Mutating a minibinder against an MGMT family protein

The target is an MGMT family protein from Pseudomonadaceae: MKDPNKAVVFRSPPGLTGHAPQKEAFFLVLASIPAGRVSSYGKIAELAGMGKGARLVGRWLGQLPDDTQLPWHRVLNSQGKLSLPADSPSGAKQRARLLAEGVLVRDGRVNLGQYAWP

The starting minibinder is: MEELIEAIERLARKKPGFRRALRAFMRGMGLSGLSISEYLRRMSYESLENIYKFFSGDEFRWFFERIEEQ

Folding the sequences together gives this model.
Amino acid sequence: MKDPNKAVVFRSPPGLTGHAPQKEAFFLVLASIPAGRVSSYGKIAELAGMGKGARLVGRWLGQLPDDTQLPWHRVLNSQGKLSLPADSPSGAKQRARLLAEGVLVRDGRVNLGQYAWP
Amino acid sequence: MEELIEAIERLARKKPGFRRALRAFMRGMGLSGLSISEYLRRMSYESLENIYKFFSGDEFRWFFERIEEQ
Repeated sequence: MKDPNKAVVFRSPPGLTGHAPQKEAFFLVLASIPAGRVSSYGKIAELAGMGKGARLVGRWLGQLPDDTQLPWHRVLNSQGKLSLPADSPSGAKQRARLLAEGVLVRDGRVNLGQYAWP
Repeated sequence: MEELIEAIERLARKKPGFRRALRAFMRGMGLSGLSISEYLRRMSYESLENIYKFFSGDEFRWFFERIEEQ
């Protein structure tokens, strides 16, 4: 899907629908994850008041633009596994960013006991 | 750092939805006893910068509109 409104950004949003409070909370939680720490889709959904909306969190993460400054790479599944394919551009980027932040990634996994946030 | 915290505090005063989200997030973290100012001072500069840039509207409309099309 194209994004025809890219040129009309940074203003009040057009009419919002029923996800507006959850979207604000989602972005707040996502932006809050510090470098060197990780979270899970389910934990983000919980903190954002989305209940068991882990799948929706994953869907929203996948829609972020490629040049986002939001730390999408710090989000893993509940077992600490990187869900993006290791041989994909996004998966490779995720792994590289985590390593650069001092998060150990071994066999596609992160030790949540050591790195989970909060 | 102080300028950024003050900017986010101004944002929280102007956007009740953002302020409510921040308070709910702090409650979920077990930090409801802190003021917003005290909590923001515990955050990294990077996290504060990401919050401010996103919620001040630079990327807000683009992200918000794109996600709604799902």

All structures and effects described here are computed predictions, unverified by measurement.

1. Q: What is F25K/E65L likely to do to binding? A: Likely diminish it greatly. Binder Phe25, in helix 2, rests against target Leu28, Val29, Ser32, Leu47 and Trp117, while binder Glu65 has no steady contact. The variant cannot be placed confidently, plausibly because lysine brings charge into a greasy patch. The starting binder remains the working design.

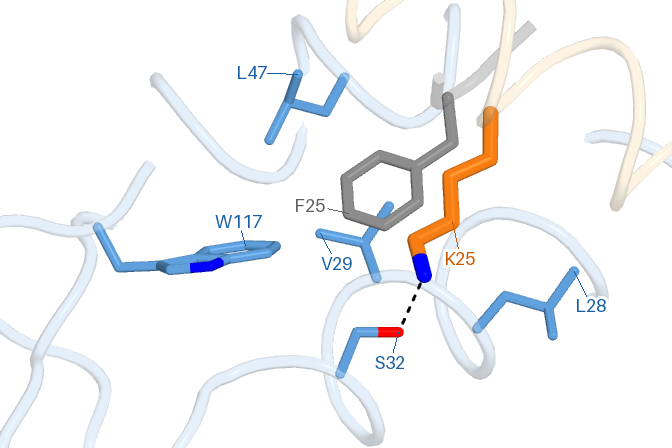
F25K near target Leu28, Val29, Ser32, Leu47 and Trp117, with the old side chain gray, the new one orange and the target's residues blue. Throughout, dashed lines are the polar contacts of just the one model drawn; the text follows the consensus of the predictions, so the two can differ.

2. Q: Would F63L help or hurt the interaction? A: Help greatly, by prediction. In binder helix 5, leucine keeps phenylalanine's contacts with target Phe27 and Pro65 and adds target Leu64. The binder shifts, and its Phe60 reaches target Phe27. Shedding a bulky ring may allow a better fit. F63L joins the working design.

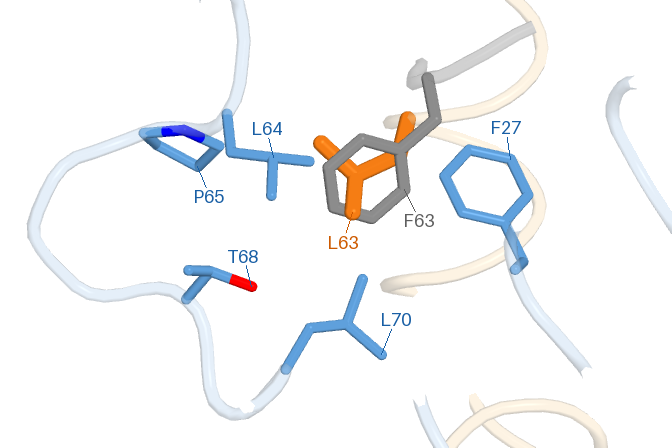
F63L among target Phe27, Leu64, Pro65, Thr68 and Leu70.

3. Q: Would L22M/F55V bind better or worse than the working design? A: Far worse, the model predicts. Binder Leu22 touches target Leu28, and binder Phe55, in helix 4, covers target Glu24, Phe27 and Leu28. No reliable arrangement emerges for the variant. Valine may be too short to replace the ring, though neither mutation is tested alone.

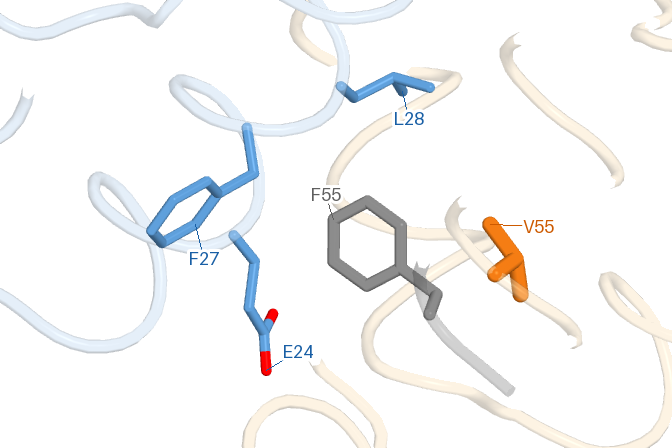
F55V beside target Glu24, Phe27 and Leu28.

4. Q: Does F60L/I67V make this a weaker binder? A: Yes, much weaker in the prediction. In helix 5, binder Phe60 lies against target Glu24 and Phe27, and binder Ile67 against target Lys23, Phe27, Trp60 and Gln63. The binder moves, and neither smaller replacement holds a steady contact, suggesting that this surface needs filling.

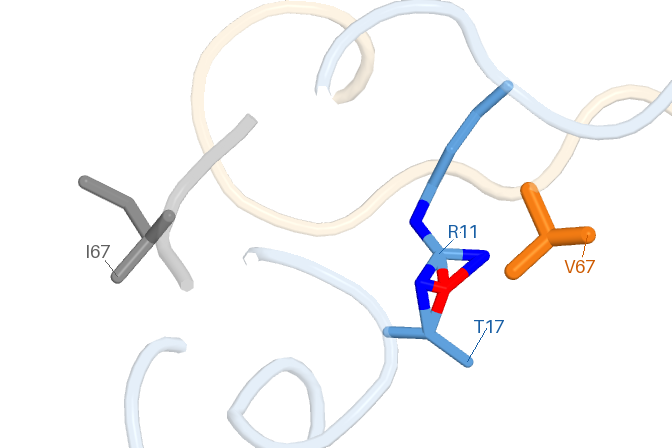
I67V with target Arg11 and Thr17, the old binder laid onto the new pose.

5. Q: Does I67F bring about stronger binding? A: No, predicted binding weakens. The ring keeps isoleucine's neighbours and adds target Phe26, but the backbone hydrogen bond to target Lys23 disappears. So do those from binder Glu68 to target Trp60 and Gln63. The extra bulk may nudge the helix out of place.

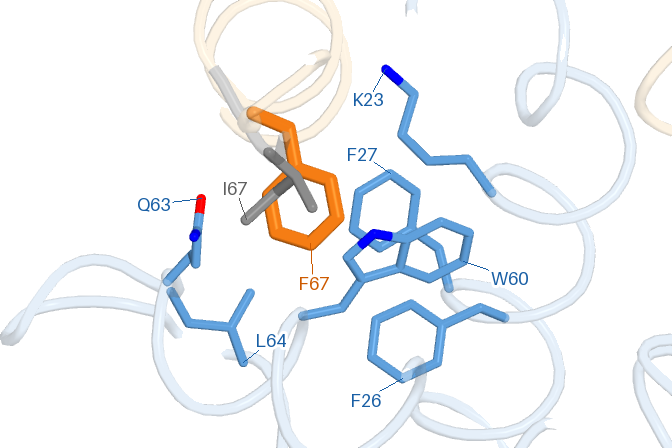
I67F among target Lys23, Phe26, Phe27, Trp60, Gln63 and Leu64.

6. Q: Is it true that G17A would leave binding unaffected? A: No, binding is expected to drop. Glycine and alanine alike only graze target Glu24 from binder helix 2. Elsewhere, binder Glu46 stops packing against target Ala35, but the contacts offer no clear explanation.

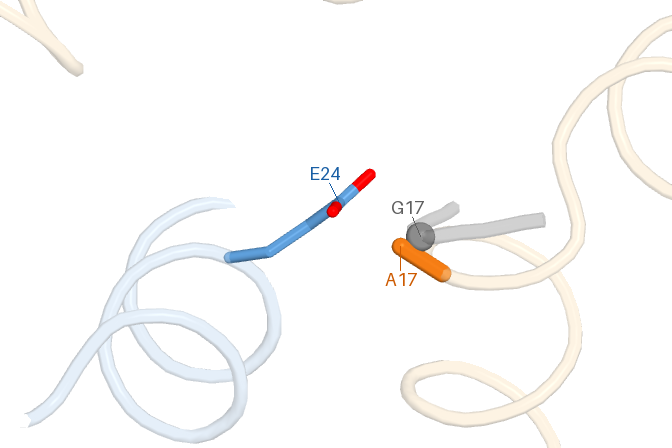
G17A near target Glu24.

7. Q: What is A24I/E68A likely to do to binding? A: Likely enhance it. Binder Ala24, in helix 2, hardly reaches the target, whereas isoleucine settles against target Pro21, Ala25 and Ala48. Binder position 68 keeps its backbone hydrogen bonds to target Trp60 and Gln63. The added nonpolar packing is a plausible cause, though it is not isolated. Both mutations carry forward.

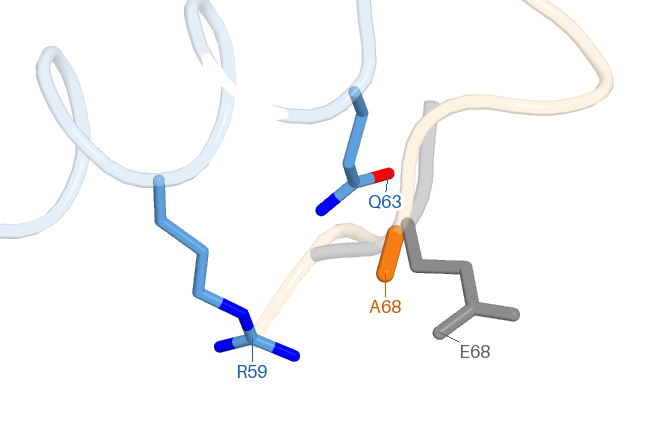
E68A near target Arg59 and Gln63.

8. Q: Would F18Y help or hurt? A: Hurt badly, according to the model. Binder Phe18, in helix 2, makes a backbone hydrogen bond to target Glu24, which tyrosine merely brushes. Binder Phe55 also loses that glutamate. Accommodating the extra hydroxyl may disturb the local fit.

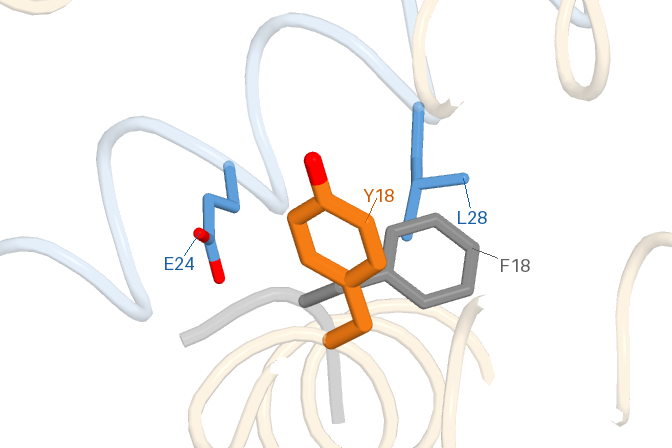
F18Y beside target Glu24 and Leu28.

9. Q: Would L22F/S44P bind better or worse than the working design? A: Neither; predicted binding is about the same. At binder position 22, phenylalanine meets target Leu28 just as leucine does. In a binder loop, Pro44 reaches target Pro34, where serine has no lasting contact. The added contact brings no net benefit, and the pair is not kept.

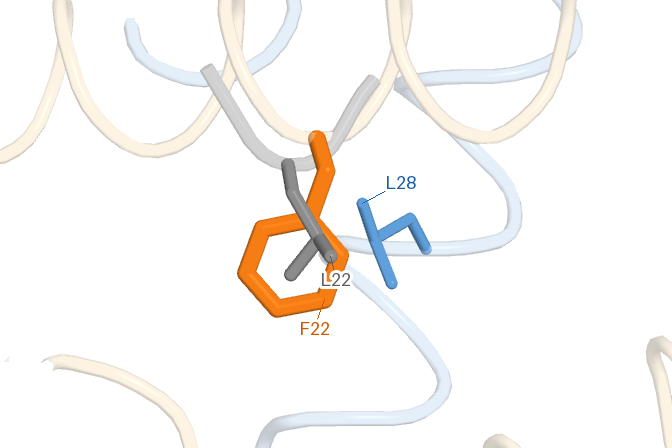
L22F beside target Leu28.

10. Q: Does I51R/L63M make this a weaker binder? A: Yes, far weaker as modelled. Binder Ile51, in helix 4, sits against target Leu28, and binder Leu63 against target Phe27, Leu64 and Pro65. The variant finds no convincing position on the target. Methionine is a fairly mild substitution, so arginine's charge beside target Leu28 is the likelier problem.

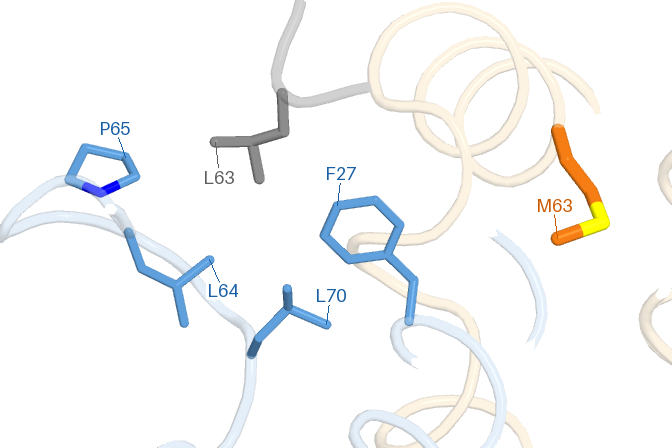
L63M with target Phe27, Leu64, Pro65 and Leu70, the variant laid onto the earlier design's pose.

11. Q: Does A21W/E69D bring about stronger binding? A: No, predicted binding weakens sharply. In binder helix 2, Trp21 keeps alanine's contacts with target Glu24 and Ala25 and adds target Pro21 and Leu28. However, binder Ile24 loses target Pro21 and Ala25, and binder Phe18 loses its hydrogen bond, suggesting crowding. Binder Asp69 retains the salt bridge to target Lys23 but not the hydrogen bond to target His19.

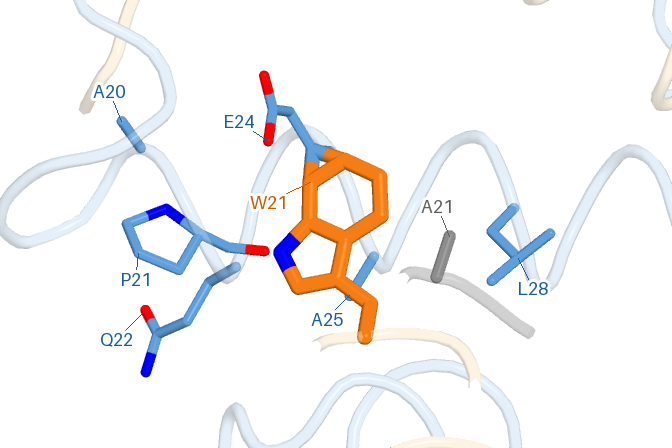
A21W among target Ala20, Pro21, Gln22, Glu24, Ala25 and Leu28.

12. Q: Is it true that F54H/I67E would leave binding unaffected? A: No, a large drop is predicted. In binder helix 4, His54 keeps target Leu70 but trades target Phe27 for Gln69. Binder Glu67 forms a salt bridge with target Lys23 yet leaves target Phe27, Trp60 and Gln63 as the binder shifts. The charge pair seems a poor exchange for the lost nonpolar packing.

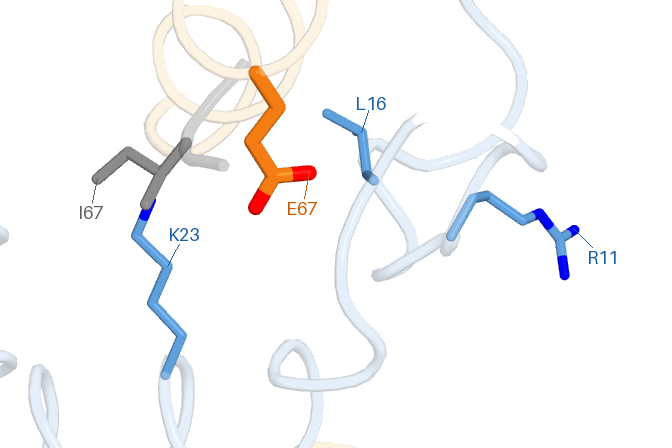
I67E with target Arg11, Leu16 and Lys23, the old binder laid onto the new pose.

13. Q: What is L63E likely to do to binding? A: Likely nothing much. Glutamate gives up target Leu64 but still lies against target Phe27 and Pro65, and it hydrogen-bonds to target Thr68, which binder Glu59 releases. A polar partner within reach may make the charge tolerable. The working design keeps leucine.

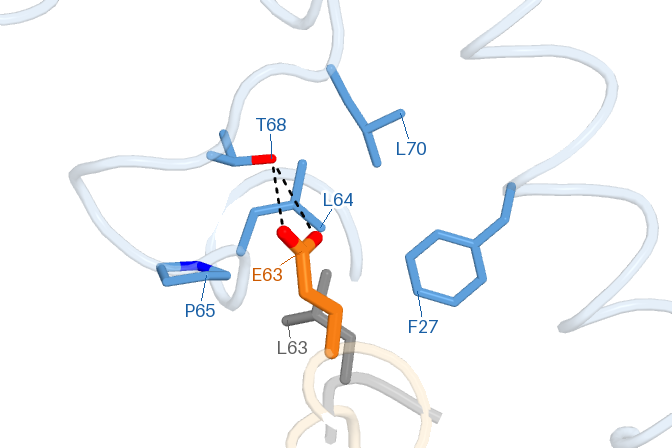
L63E among target Phe27, Leu64, Pro65, Thr68 and Leu70.

14. Q: Would F60P/E69D help or hurt? A: Hurt, by prediction. Binder Pro60 loses phenylalanine's hold on target Glu24 and Phe27, and binder Asp69 lets go of target His19 and Lys23. Backbone hydrogen bonds from binder Ile67 and Ala68 also vanish. Proline may distort helix 5 as well as removing a useful ring.

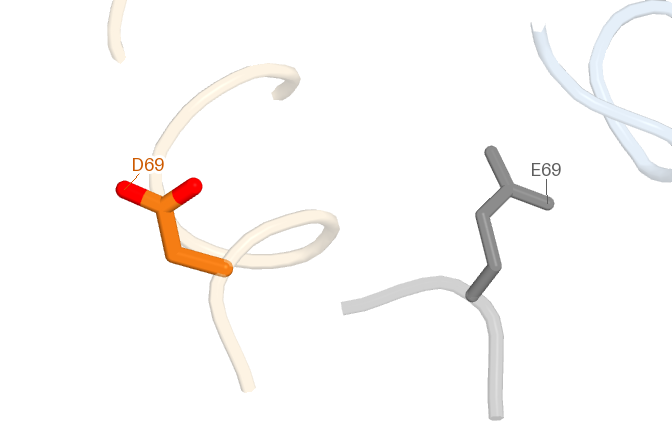
E69D, the old binder laid onto the new pose, with no target residue close enough to draw.

15. Q: Would F64H/E69D bind better or worse than the working design? A: Neither; the model puts them about level. In binder helix 5, His64 loses phenylalanine's contacts with target Ala20 and Phe27, keeps target Lys23 and Glu24, and hydrogen-bonds to target His19. Binder Asp69 again has no steady partner. Either its lost contacts matter little or histidine compensates. Neither mutation is kept.

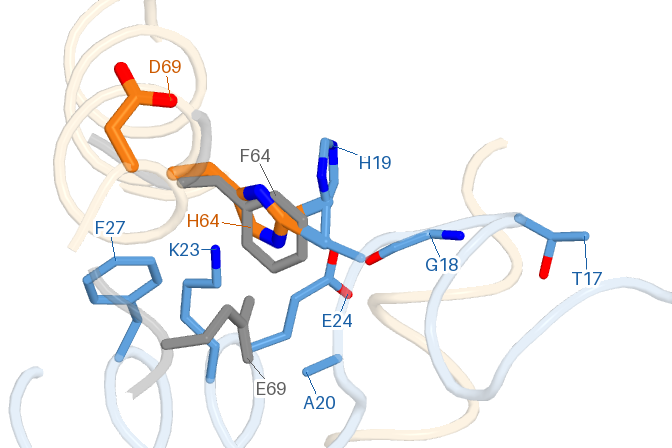
F64H/E69D with target Thr17, Gly18, His19, Ala20, Lys23, Glu24 and Phe27.

16. Q: Does F55L make this a weaker binder? A: Yes, predicted to be much weaker. Leucine keeps no steady hold on target Glu24, Phe27 or Leu28, all of which binder Phe55 covers. Being nonpolar is apparently not enough here, and the ring's reach seems to matter. That could also explain the result with valine in trial 3.

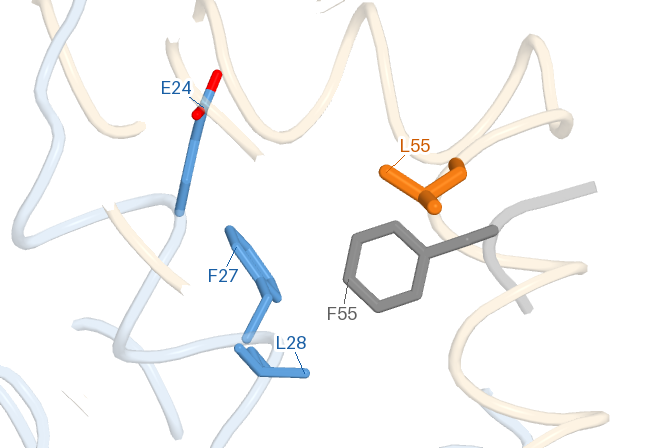
F55L beside target Glu24, Phe27 and Leu28.

17. Q: Does F25L/E46S bring about stronger binding? A: Yes, stronger binding is predicted. Binder Leu25 keeps target Leu28, Val29 and Leu47 while releasing target Ser32 and Trp117. In helix 4, binder Ser46 loses the salt bridge to target Arg74 but still hydrogen-bonds to the backbone of target Ala35. Binder Asn50 and Ile51 now reach target Ala31, so the smaller side chains may together permit closer seating. Both carry forward.

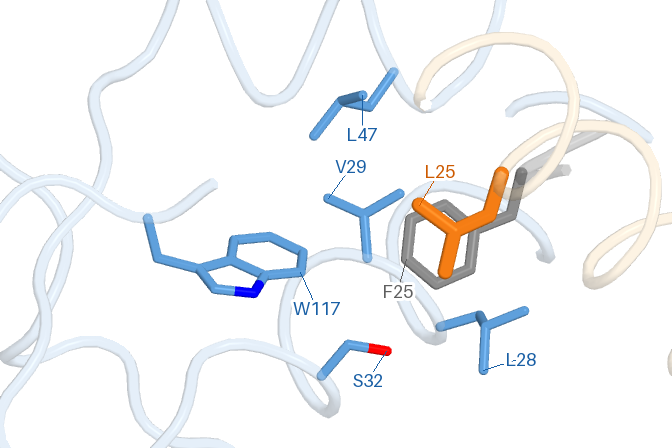
F25L among target Leu28, Val29, Ser32, Leu47 and Trp117.

The best design overall carries A24I/F25L/E46S/F63L/E68A and is predicted to bind far better than the start, with a confidently modelled interface: MEELIEAIERLARKKPGFRRALRILMRGMGLSGLSISEYLRRMSYSSLENIYKFFSGDEFRWLFERIAEQ

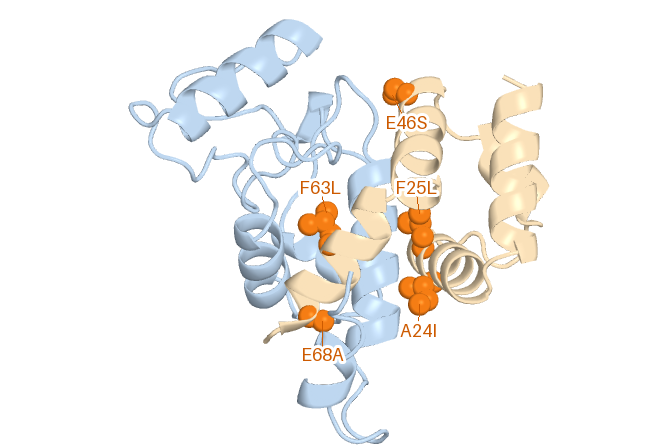
The final complex, with the target pale blue, the binder pale orange and side chains that differ from the start as orange spheres.

For this target, the predictions favor well-fitted nonpolar side chains around its helical Phe27 and Leu28. On the binder, Phe55 has the clearest case for an aromatic ring, and Ile67 beats a larger phenylalanine. Paired mutations also support binder Ile51, Phe54 and Phe60, along with Ile24 and Leu25 facing the patch around target Ala25, Val29 and Leu47. Binder position 63 favors leucine or glutamate over phenylalanine.

Polar groups appear to fit where a partner waits, as with binder Ser46 at the backbone of target Ala35 or binder His64 near target His19. The salt bridge to target Arg74 seems dispensable.

On the binder, the predictions argue against enlarging Gly17, adding a hydroxyl to Phe18, and shrinking Phe55. Less certainly, since these mutations come in pairs, they disfavor charge at 25, 51 or 67, tryptophan at 21, leucine or proline at 60, and valine at 67.